The binder covers a mostly helical surface of a barstar family protein from Rhizobium smilacinae, where a cluster of acidic side chains lies beside a hydrophobic patch. It is a nanobody of 124 residues, and it meets this surface mainly through its CDR1 and CDR3 loops.

Target sequence: MLLQDLVNSSGSPFIVQCESGGVSLQKRLQLLGVTAYIVDIGLSRTKYDLFETFRAAMRMPYREIANWDALDEALADLSWLRPNAINIVLAGAAAFSRRDQLSFRALLTLLNVAGEEWARPVTDGEWWDRNAIPFHVYIEREATECLPFAIPALLD

Starting nanobody: QVQLQESGGGLVQAGGSLRLSCATSTHRLSRYYMAWFRQAPGKEREFVAVLNGSDGSTDYANSVKNRFTISRDNAKNTVYLQMNSLKPEDTAVYYCAAKNLDFADDLGEDYSNWGQGTQVTVSS

Modelled complex:
């Protein structure tokens, strides 16, 4: 799938692998007029370091993210960013996955669930209603080598 | 974090009724199992009732079946426990708890979000 088609898709896939990561991918997204959040987990050692890295990178307005449920709630909210599309570049993922593969797989599960939720409109009839929003996470190819499932590749 | 705050506890005579409320910080009750637990003095915390936020199904401890009803109001982000035909043995601190439906079992997490509790005392 081409990057320009992916960023406008509100459906799956929500997580893709790419050869170019970090700054190069961020620049490509900027040229498409899309804001991307670089979440660099390369120096994170534990799940708590992951939570803080997400909190900081996405400017989450909480004193801390203490558990997976808290991260899930924050990723489902994002009202402080007022997003039209959500793009997360998950940098340093290969290094983190070698240190704590269980937390890395848990993170990918949570991110995929977040993408599924953003793909569905909220129609409660309340002030928090919203349309479906494209949600995409970009990881380096090397981070996918030990996963028990395939991650779709981004085409150049 | 999902924040949970119980209210509605108090002193009531046997045979009476109370309704407990659990105010939540989330608009996404449909993503959670919402449960009530209780702890009597000198006893272990025990399950009372659970509501599956996705499909609305409920389940109850045998000791409270047909007397207690768990329900929710999504517009108010609140879960309720209606307690009827109260007995002295229902005297306990009642806790609200929440657990994510979609990934909590996959992540090996148990109930990780708890309120502070509300005291219910049933006098004879």
């Amino acid at each position: 799938m081409l990057l320009q088609d992916l960023v406008n898709s509100s459906g799956s896939p929500f997580i893709v692998q790419c050869e170019s990561g970090g700054v190069s991918l961020q620049k490509r997204l900027q040229l498409l007029g899309v804001t991307a959040y670089i979440v660099d987990i390369g120096l994170s050692r534990t799940k708590y370091d992951l939570f803080e890295t997400f909190r900081a990178a996405m400017r989450m307005p909480y004193r801390e993210i203490a558990n997976w449920d808290a991260l899930d709630e924050a990723l489902a909210d994002l009202s402080w960013l007022r997003p039209n599309a959500i793009n997360i570049v998950l940098a340093g993922a290969a290094a983190f996955s070698r240190r704590d593969q269980l937390s890395f797989r848990a993170l990918l599960t949570l991110l995929n669930v977040a993408g599924e939720e953003w793909a569905r409109p909220v129609t409660d009839g309340e002030w928090w209603d919203r349309n479906a929003i494209p949600f995409h996470v970009y990881i380096e190819r090397e981070a996918t080598e030990c996963l028990p499932f395939a991650i779709p590749a981004l085409l150049d | 974090q999902v924040q949970l705050q119980e209210s509605g506890g108090g002193l009531v005579q046997a045979g009476g009724s109370l309704r407990l409320s659990c105010a939540t910080s989330t608009h996404r009750l449909s993503r959670y199992y919402m449960a009530w637990f209780r702890q009597a003095p000198g006893k272990e915390r025990e399950f009372v009732a659970v509501l599956n936020g996705s499909d609305g199904s409920t389940d109850y401890a045998n000791s409270v079946k047909n007397r207690f009803t768990i329900s929710r109001d999504n517009a108010k982000n609140t879960v309720y426990l209606q307690m009827n035909s109260l007995k002295p043995e229902d005297t306990a601190v009642y806790y609200c708890a929440a657990k994510n439906l979609d990934f909590a079992d996959d992540l090996g997490e148990d109930y990780s979000n708890w309120g502070q509790g509300t005291q219910v005392t049933v006098s004879s």

All structures and binding effects described here are computed, and none has been measured. Residues are numbered sequentially along each chain, without an antibody numbering scheme. Each design is compared with the working design, the best so far, which is initially the starting nanobody.

Assuming a design were built with phenylalanine in place of Asn100 and arginine in place of Asn113, both in CDR3, would it beat the working design at binding the target?

Prediction: Probably not; it would fall far short. The binder's Asn100 hydrogen bonds to the target's Asp72, and its Asn113 to the target's Asp69. The new design has no reliable pose. Phenylalanine cannot make such a bond and arginine may be too long, but their effects cannot be separated.

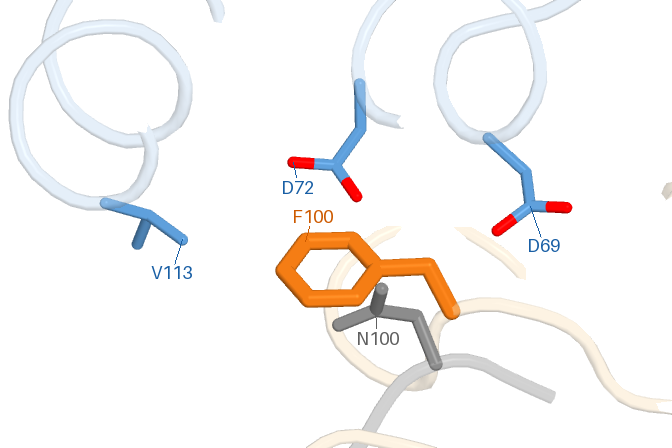
Phenylalanine in place of Asn100, with the old side chain in gray, the new one in orange and the target's Asp69, Asp72 and Val113 in blue. Only one of the repeated predictions is pictured each time, with dashes for its possible hydrogen bonds; only those that persist from model to model count as bonds in the text.

How would you rate glutamate in place of Tyr32 in CDR1, with tyrosine in place of Glu109 in CDR3: helpful, harmful or neutral?

Prediction: Very harmful. The binder's Tyr32 rests against the target's Glu73 and hydrogen bonds to it, while its Glu109 only grazes the target's Trp68. No dependable pose emerges. Repulsion between the new glutamate and the acidic cluster is one plausible cause.

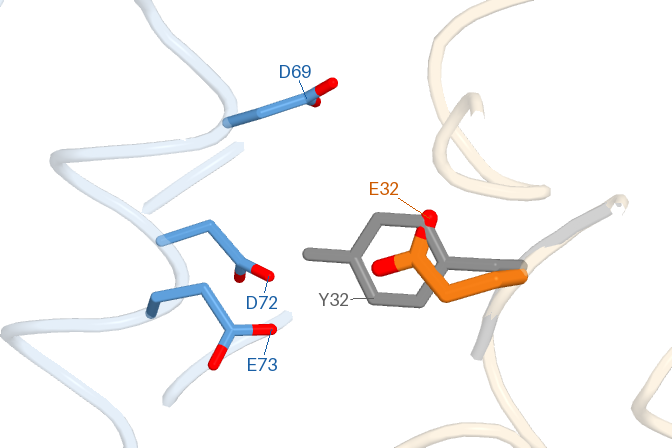
Glutamate in place of Tyr32, laid onto the earlier design's pose, near the target's Asp69, Asp72 and Glu73.

With tyrosine in place of Arg28 in CDR1 and valine in place of Glu109, is binding tightened or loosened?

Prediction: Greatly loosened, by the look of it. The binder's Arg28 forms salt bridges with the target's Asp72, Glu73 and Glu117 and leans on Ala76. The new design cannot be placed with confidence. Since the binder's Glu109 hardly contacts the target, the missing positive charge is the likelier explanation.

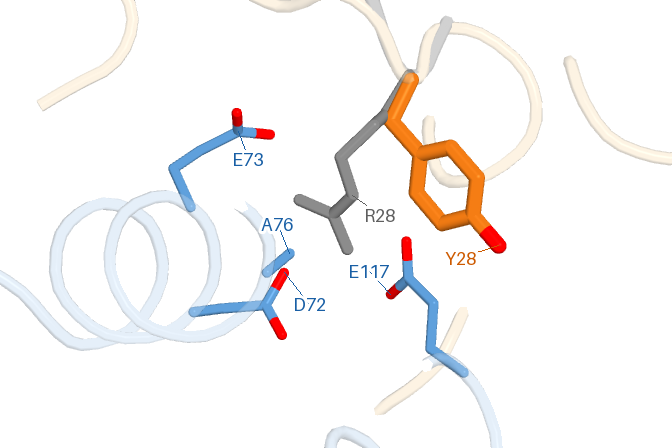
Tyrosine in place of Arg28, laid onto the earlier design's pose, with the target's Asp72, Glu73, Ala76 and Glu117.

If arginine in place of Tyr32 and leucine in place of CDR3's Asp102 were the only differences, would binding remain the same?

Prediction: No, it would increase. The binder's Arg32 trades the tyrosine's hydrogen bond for salt bridges with the target's Asp69 and Glu73. Where the aspartate touched only the target's Val113, leucine also reaches Thr109 and Leu110. The binder's Asn100 gains a hydrogen bond to Asp69, while its Ser112 loses one. Both replacements seem to match their surroundings, one by charge and one by hydrophobicity, and both enter the working design.

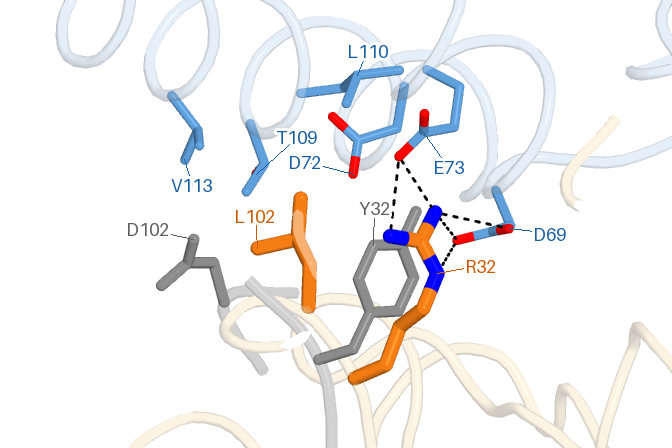
Arginine in place of Tyr32 and leucine in place of Asp102, with the target's Asp69, Asp72, Glu73, Thr109, Leu110 and Val113.

Would a design with asparagine in place of Leu107 and aspartate in place of Ser112, both in CDR3, outdo the working design?

Prediction: Most likely, yes. The binder's Leu107 lay against the target's Leu102 and Ala106, whereas asparagine makes no lasting contact. Its Ser112 only brushed the target's Asn67 and Asp69; aspartate makes a backbone hydrogen bond to Asn67 and presses against Asp69 despite their like charges. In CDR1, Arg31 gains a salt bridge with the target's Asp72. These mixed changes do not fully explain the gain, but both replacements are carried forward.

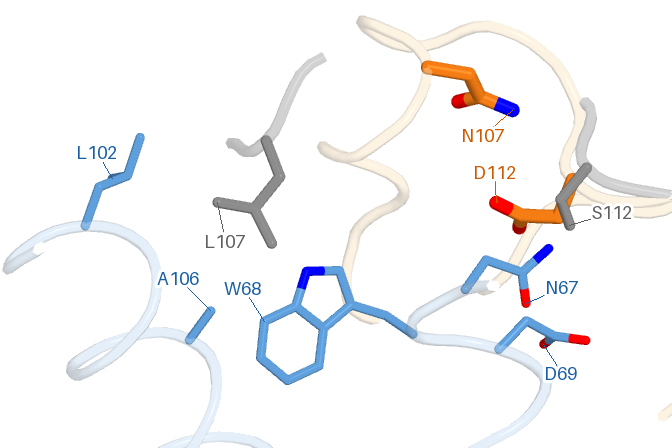
Aspartate in place of Ser112 and asparagine in place of Leu107, with the target's Asn67, Trp68, Asp69, Leu102 and Ala106.

Does lysine in place of Arg28, with valine in place of CDR3's Phe103, help, hurt or do neither?

Prediction: It hurts badly. The binder's Arg28 ties together the target's Asp72, Glu73 and Glu117, and its Phe103 covers the target's Trp68 and Ala106. No convincing pose remains. Lysine keeps the charge without arginine's broad hydrogen-bonding tip, and valine is much smaller than phenylalanine, so either could be responsible.

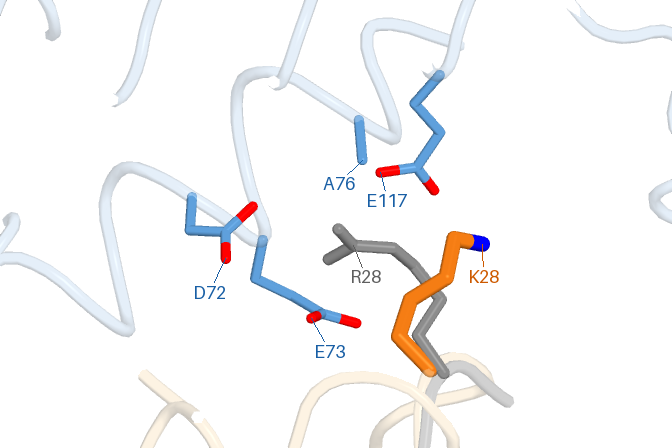
Lysine in place of Arg28, laid onto the earlier design's pose, with the target's Asp72, Glu73, Ala76 and Glu117.

With asparagine in place of Leu102 and alanine in place of Asp105, both in CDR3, does the binder's grip tighten or loosen?

Prediction: It appears to loosen. Leucine lay across the target's Thr109, Leu110 and Val113, but asparagine scarcely reaches Val113. The binder's Arg31 also lets go of the target's Asp72. Binder position 105 has no stable contact either way, which suggests that the loss of hydrophobic packing matters more.

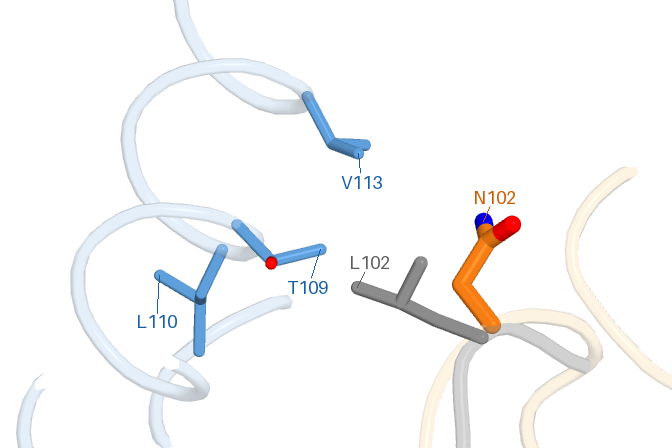
Asparagine in place of Leu102, with the target's Thr109, Leu110 and Val113.

Would binding stay the same with tyrosine in place of Arg32 and aspartate in place of Glu109?

Prediction: No, it would decrease sharply. The binder's salt bridges from position 32 to the target's Asp69 and Glu73 become hydrogen bonds. Neither acid at binder position 109 keeps contact with the target, so suspicion falls on the lost arginine.

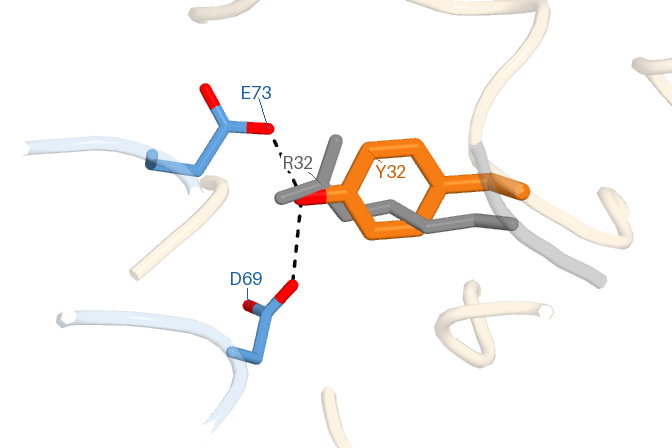
Tyrosine in place of Arg32, with the target's Asp69 and Glu73.

Assuming tyrosine in place of Arg32 were made alone, would that design beat the working design?

Prediction: Probably not; it would trail by a wide margin. Tyrosine again hydrogen bonds to the target's Asp69 and Glu73 and sits against both, while the binder's Leu102 slips off the target's Val113. This replacement is enough to cause the drop, which suggests that a neutral hydrogen-bond donor is a poor substitute for positive charge here.

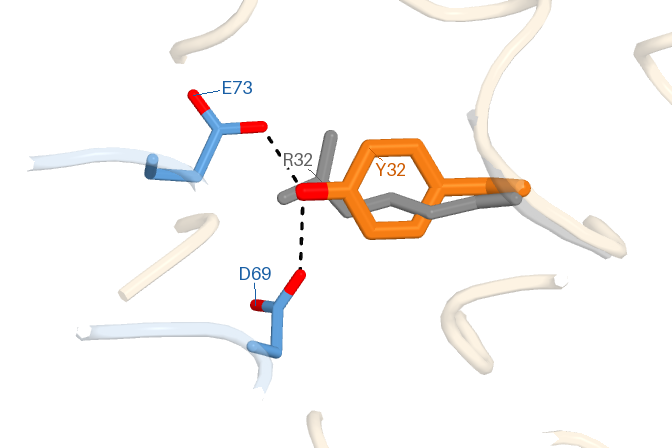
Tyrosine in place of Arg32 as the sole replacement, with the target's Asp69 and Glu73.

Is proline in place of Ala104, in CDR3, helpful, harmful or neutral?

Prediction: Helpful. Neither side chain makes persistent contact with the target, but the binder's nearby Asp106 gains a salt bridge with the target's Lys47. Proline restricts the backbone and may hold the loop in a shape that favors this pairing. It joins the working design.

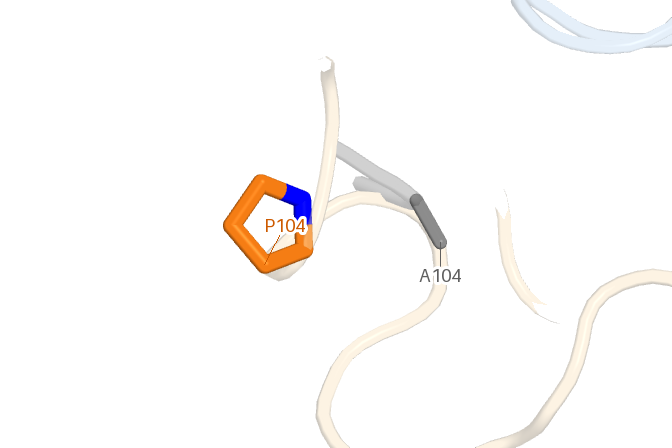
Proline in place of Ala104, with the old binder laid onto the new pose and no target residue close enough to draw.

With glutamate in place of both Phe103 and Asp106 in CDR3, is binding tighter or looser?

Prediction: Much looser, it seems. The binder's Phe103 spanned the target's Trp68, Ala106 and Leu110, and glutamate retains only Trp68. At binder position 106, the longer acid loses both the salt bridge to Lys47 and the packing against Trp68. A charge on the hydrophobic patch and a mismatch in length could both contribute.

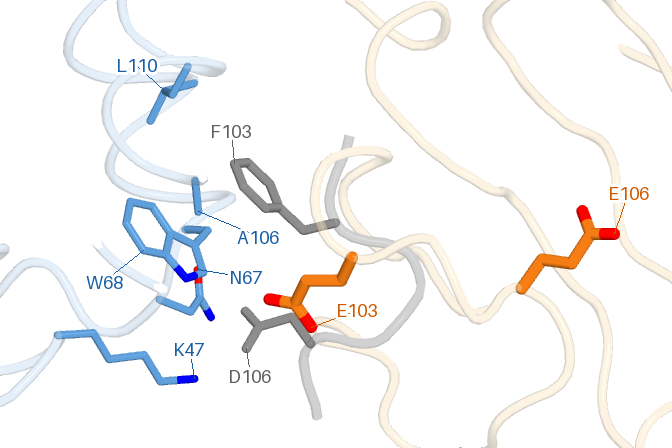
Glutamate in place of Phe103 and of Asp106, with the target's Lys47, Asn67, Trp68, Ala106 and Leu110.

If histidine in place of Asn100 were the only difference, would binding be unchanged?

Prediction: No, it would fall steeply. Asparagine hydrogen bonds to the target's Asp69 and Asp72; histidine touches both but bonds only to Asp72. A new hydrogen bond from the binder's Asn107 to the target's Tyr48 evidently does not compensate. The compact amide seems to fit between these acids better than a ring does.

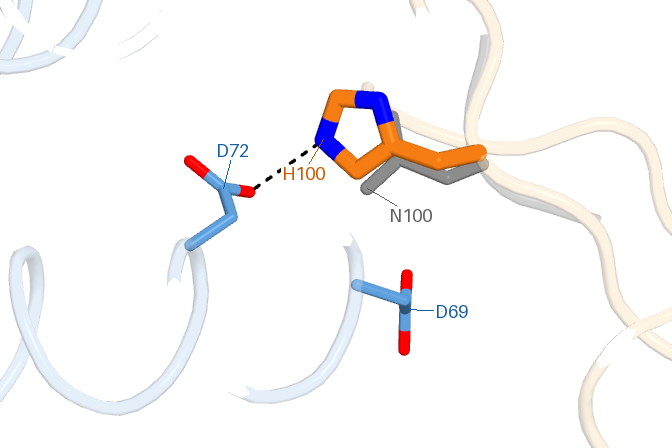
Histidine in place of Asn100, with the target's Asp69 and Asp72.

Would a design with isoleucine in place of Phe103 and tyrosine in place of Asp112 bind better than the working design?

Prediction: Probably not; it would be far weaker. Isoleucine keeps the target's Trp68 and Leu110 but misses Ala106. Tyrosine removes the like-charge pairing with the target's Asp69, yet holds no contact of its own. Lost packing at either position may account for the result.

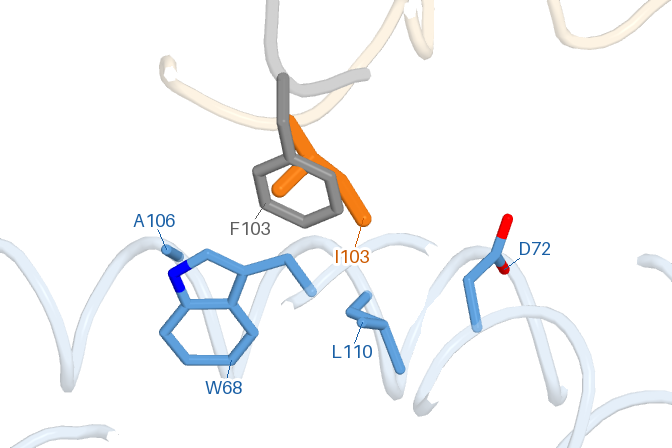
Isoleucine in place of Phe103, with the target's Trp68, Asp72, Ala106 and Leu110.

How do histidine in place of Thr26 and asparagine in place of Arg28, both in CDR1, rate together?

Prediction: They hurt severely. The binder's Thr26 hydrogen bonds to the target's Glu73, which also pairs with Arg28. The new design has no trustworthy pose. Asparagine is too short and uncharged to reproduce the arginine's salt bridges, though the histidine may share the blame.

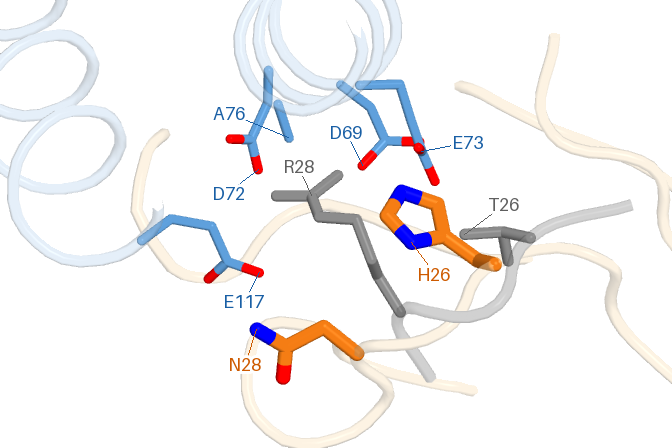
Asparagine in place of Arg28 and histidine in place of Thr26, with the target's Asp69, Asp72, Glu73, Ala76 and Glu117.

With tyrosine in place of Arg32 and arginine in place of Phe103, is binding strengthened or weakened?

Prediction: Greatly weakened, by the look of it. The design gives up the arginine paired with the target's Asp69 and Glu73 and the ring covering Trp68, Ala106 and Leu110, and its pose is uncertain. Tyrosine at position 32 was already costly alone, so little can be concluded about the new arginine.

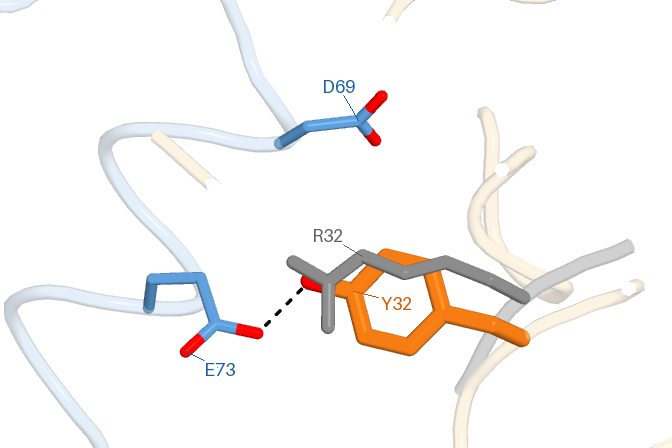
Tyrosine in place of Arg32, beside the target's Asp69 and Glu73.

Would binding hold steady with arginine in place of Thr26 and tyrosine in place of Phe103?

Prediction: No, it would drop a long way. The original residues bond to the target's Glu73 and cover the hydrophobic patch, respectively, and the new design settles into no clear pose. Arginine may be too bulky despite its attractive charge, or tyrosine's hydroxyl may suit the patch poorly.

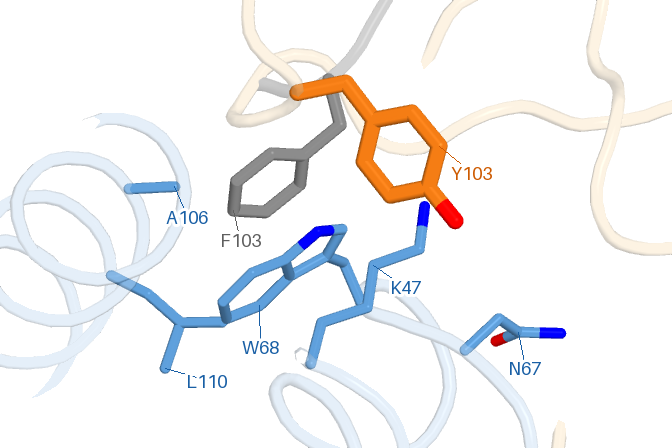
Tyrosine in place of Phe103, with the target's Lys47, Asn67, Trp68, Ala106 and Leu110.

Assuming a design carried just valine in place of Thr26, would it surpass the working design?

Prediction: Probably not; it would fall far behind, with no reliable pose. Valine has nearly threonine's shape but lacks the hydroxyl that can bond to the target's Glu73. That small polar group therefore appears important.

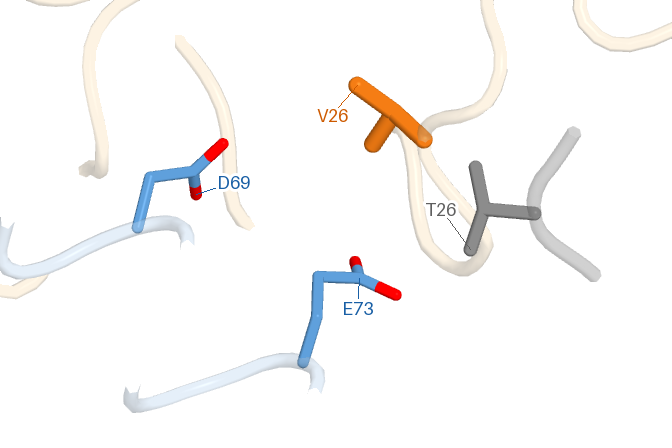
Valine in place of Thr26, with the target's Asp69 and Glu73.

Does serine in place of Arg31, in CDR1, help, hurt or leave binding alone?

Prediction: It hurts a great deal. The binder's Arg31 forms salt bridges with the target's Asp72 and Glu117, whereas serine keeps no regular contact. This position seems to need reach and positive charge.

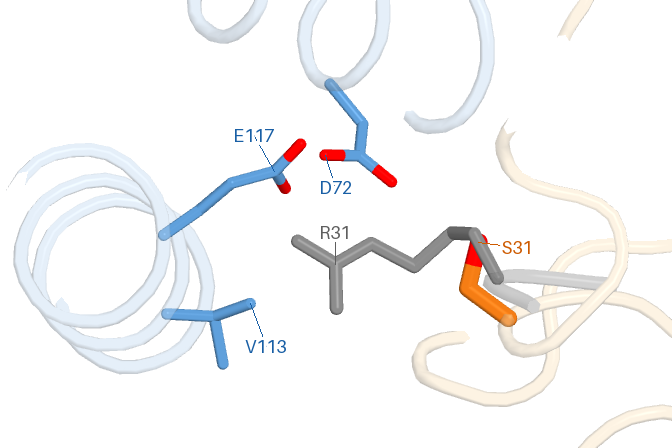
Serine in place of Arg31, with the target's Asp72, Val113 and Glu117.

The best design overall is the working design with Arg32, Leu102, Pro104, Asn107 and Asp112. It is predicted to bind far better than the starting nanobody, and its interface is modelled with confidence.

Final nanobody: QVQLQESGGGLVQAGGSLRLSCATSTHRLSRRYMAWFRQAPGKEREFVAVLNGSDGSTDYANSVKNRFTISRDNAKNTVYLQMNSLKPEDTAVYYCAAKNLLFPDDNGEDYDNWGQGTQVTVSS

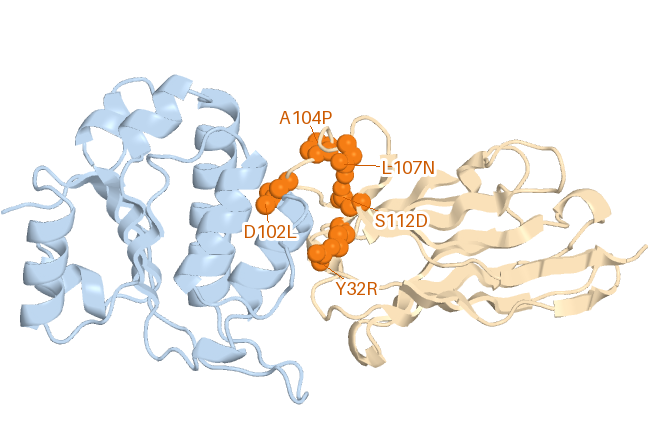
The whole final complex, with the target in pale blue, the binder in pale orange and the side chains that differ from the start as orange spheres.

Against the target's acidic cluster of Asp69, Asp72, Glu73 and Glu117, the predictions favor arginines at binder positions 28, 31 and 32, supported by small hydrogen-bonding side chains: Thr26 for Glu73, Asn100 for Asp69 and Asp72, and Asn113 for Asp69. On the target's hydrophobic patch of Trp68, Ala106, Leu110 and Val113, they favor the binder's Leu102 and Phe103. Proline at binder position 104 is also favored, perhaps because it helps Asp106 meet the target's Lys47. The support for the binder's Asn107 and Asp112 applies only to the pair.

The predictions argue against removing any of those arginines, losing the hydroxyl at binder position 26, or putting a ring at position 100. Designs with a polar side chain at binder position 102 or anything but phenylalanine at 103 also fare worse, although each carries another replacement too. Even close chemical relatives deserve caution, because this surface appears to reward the length and shape of a side chain along with its charge.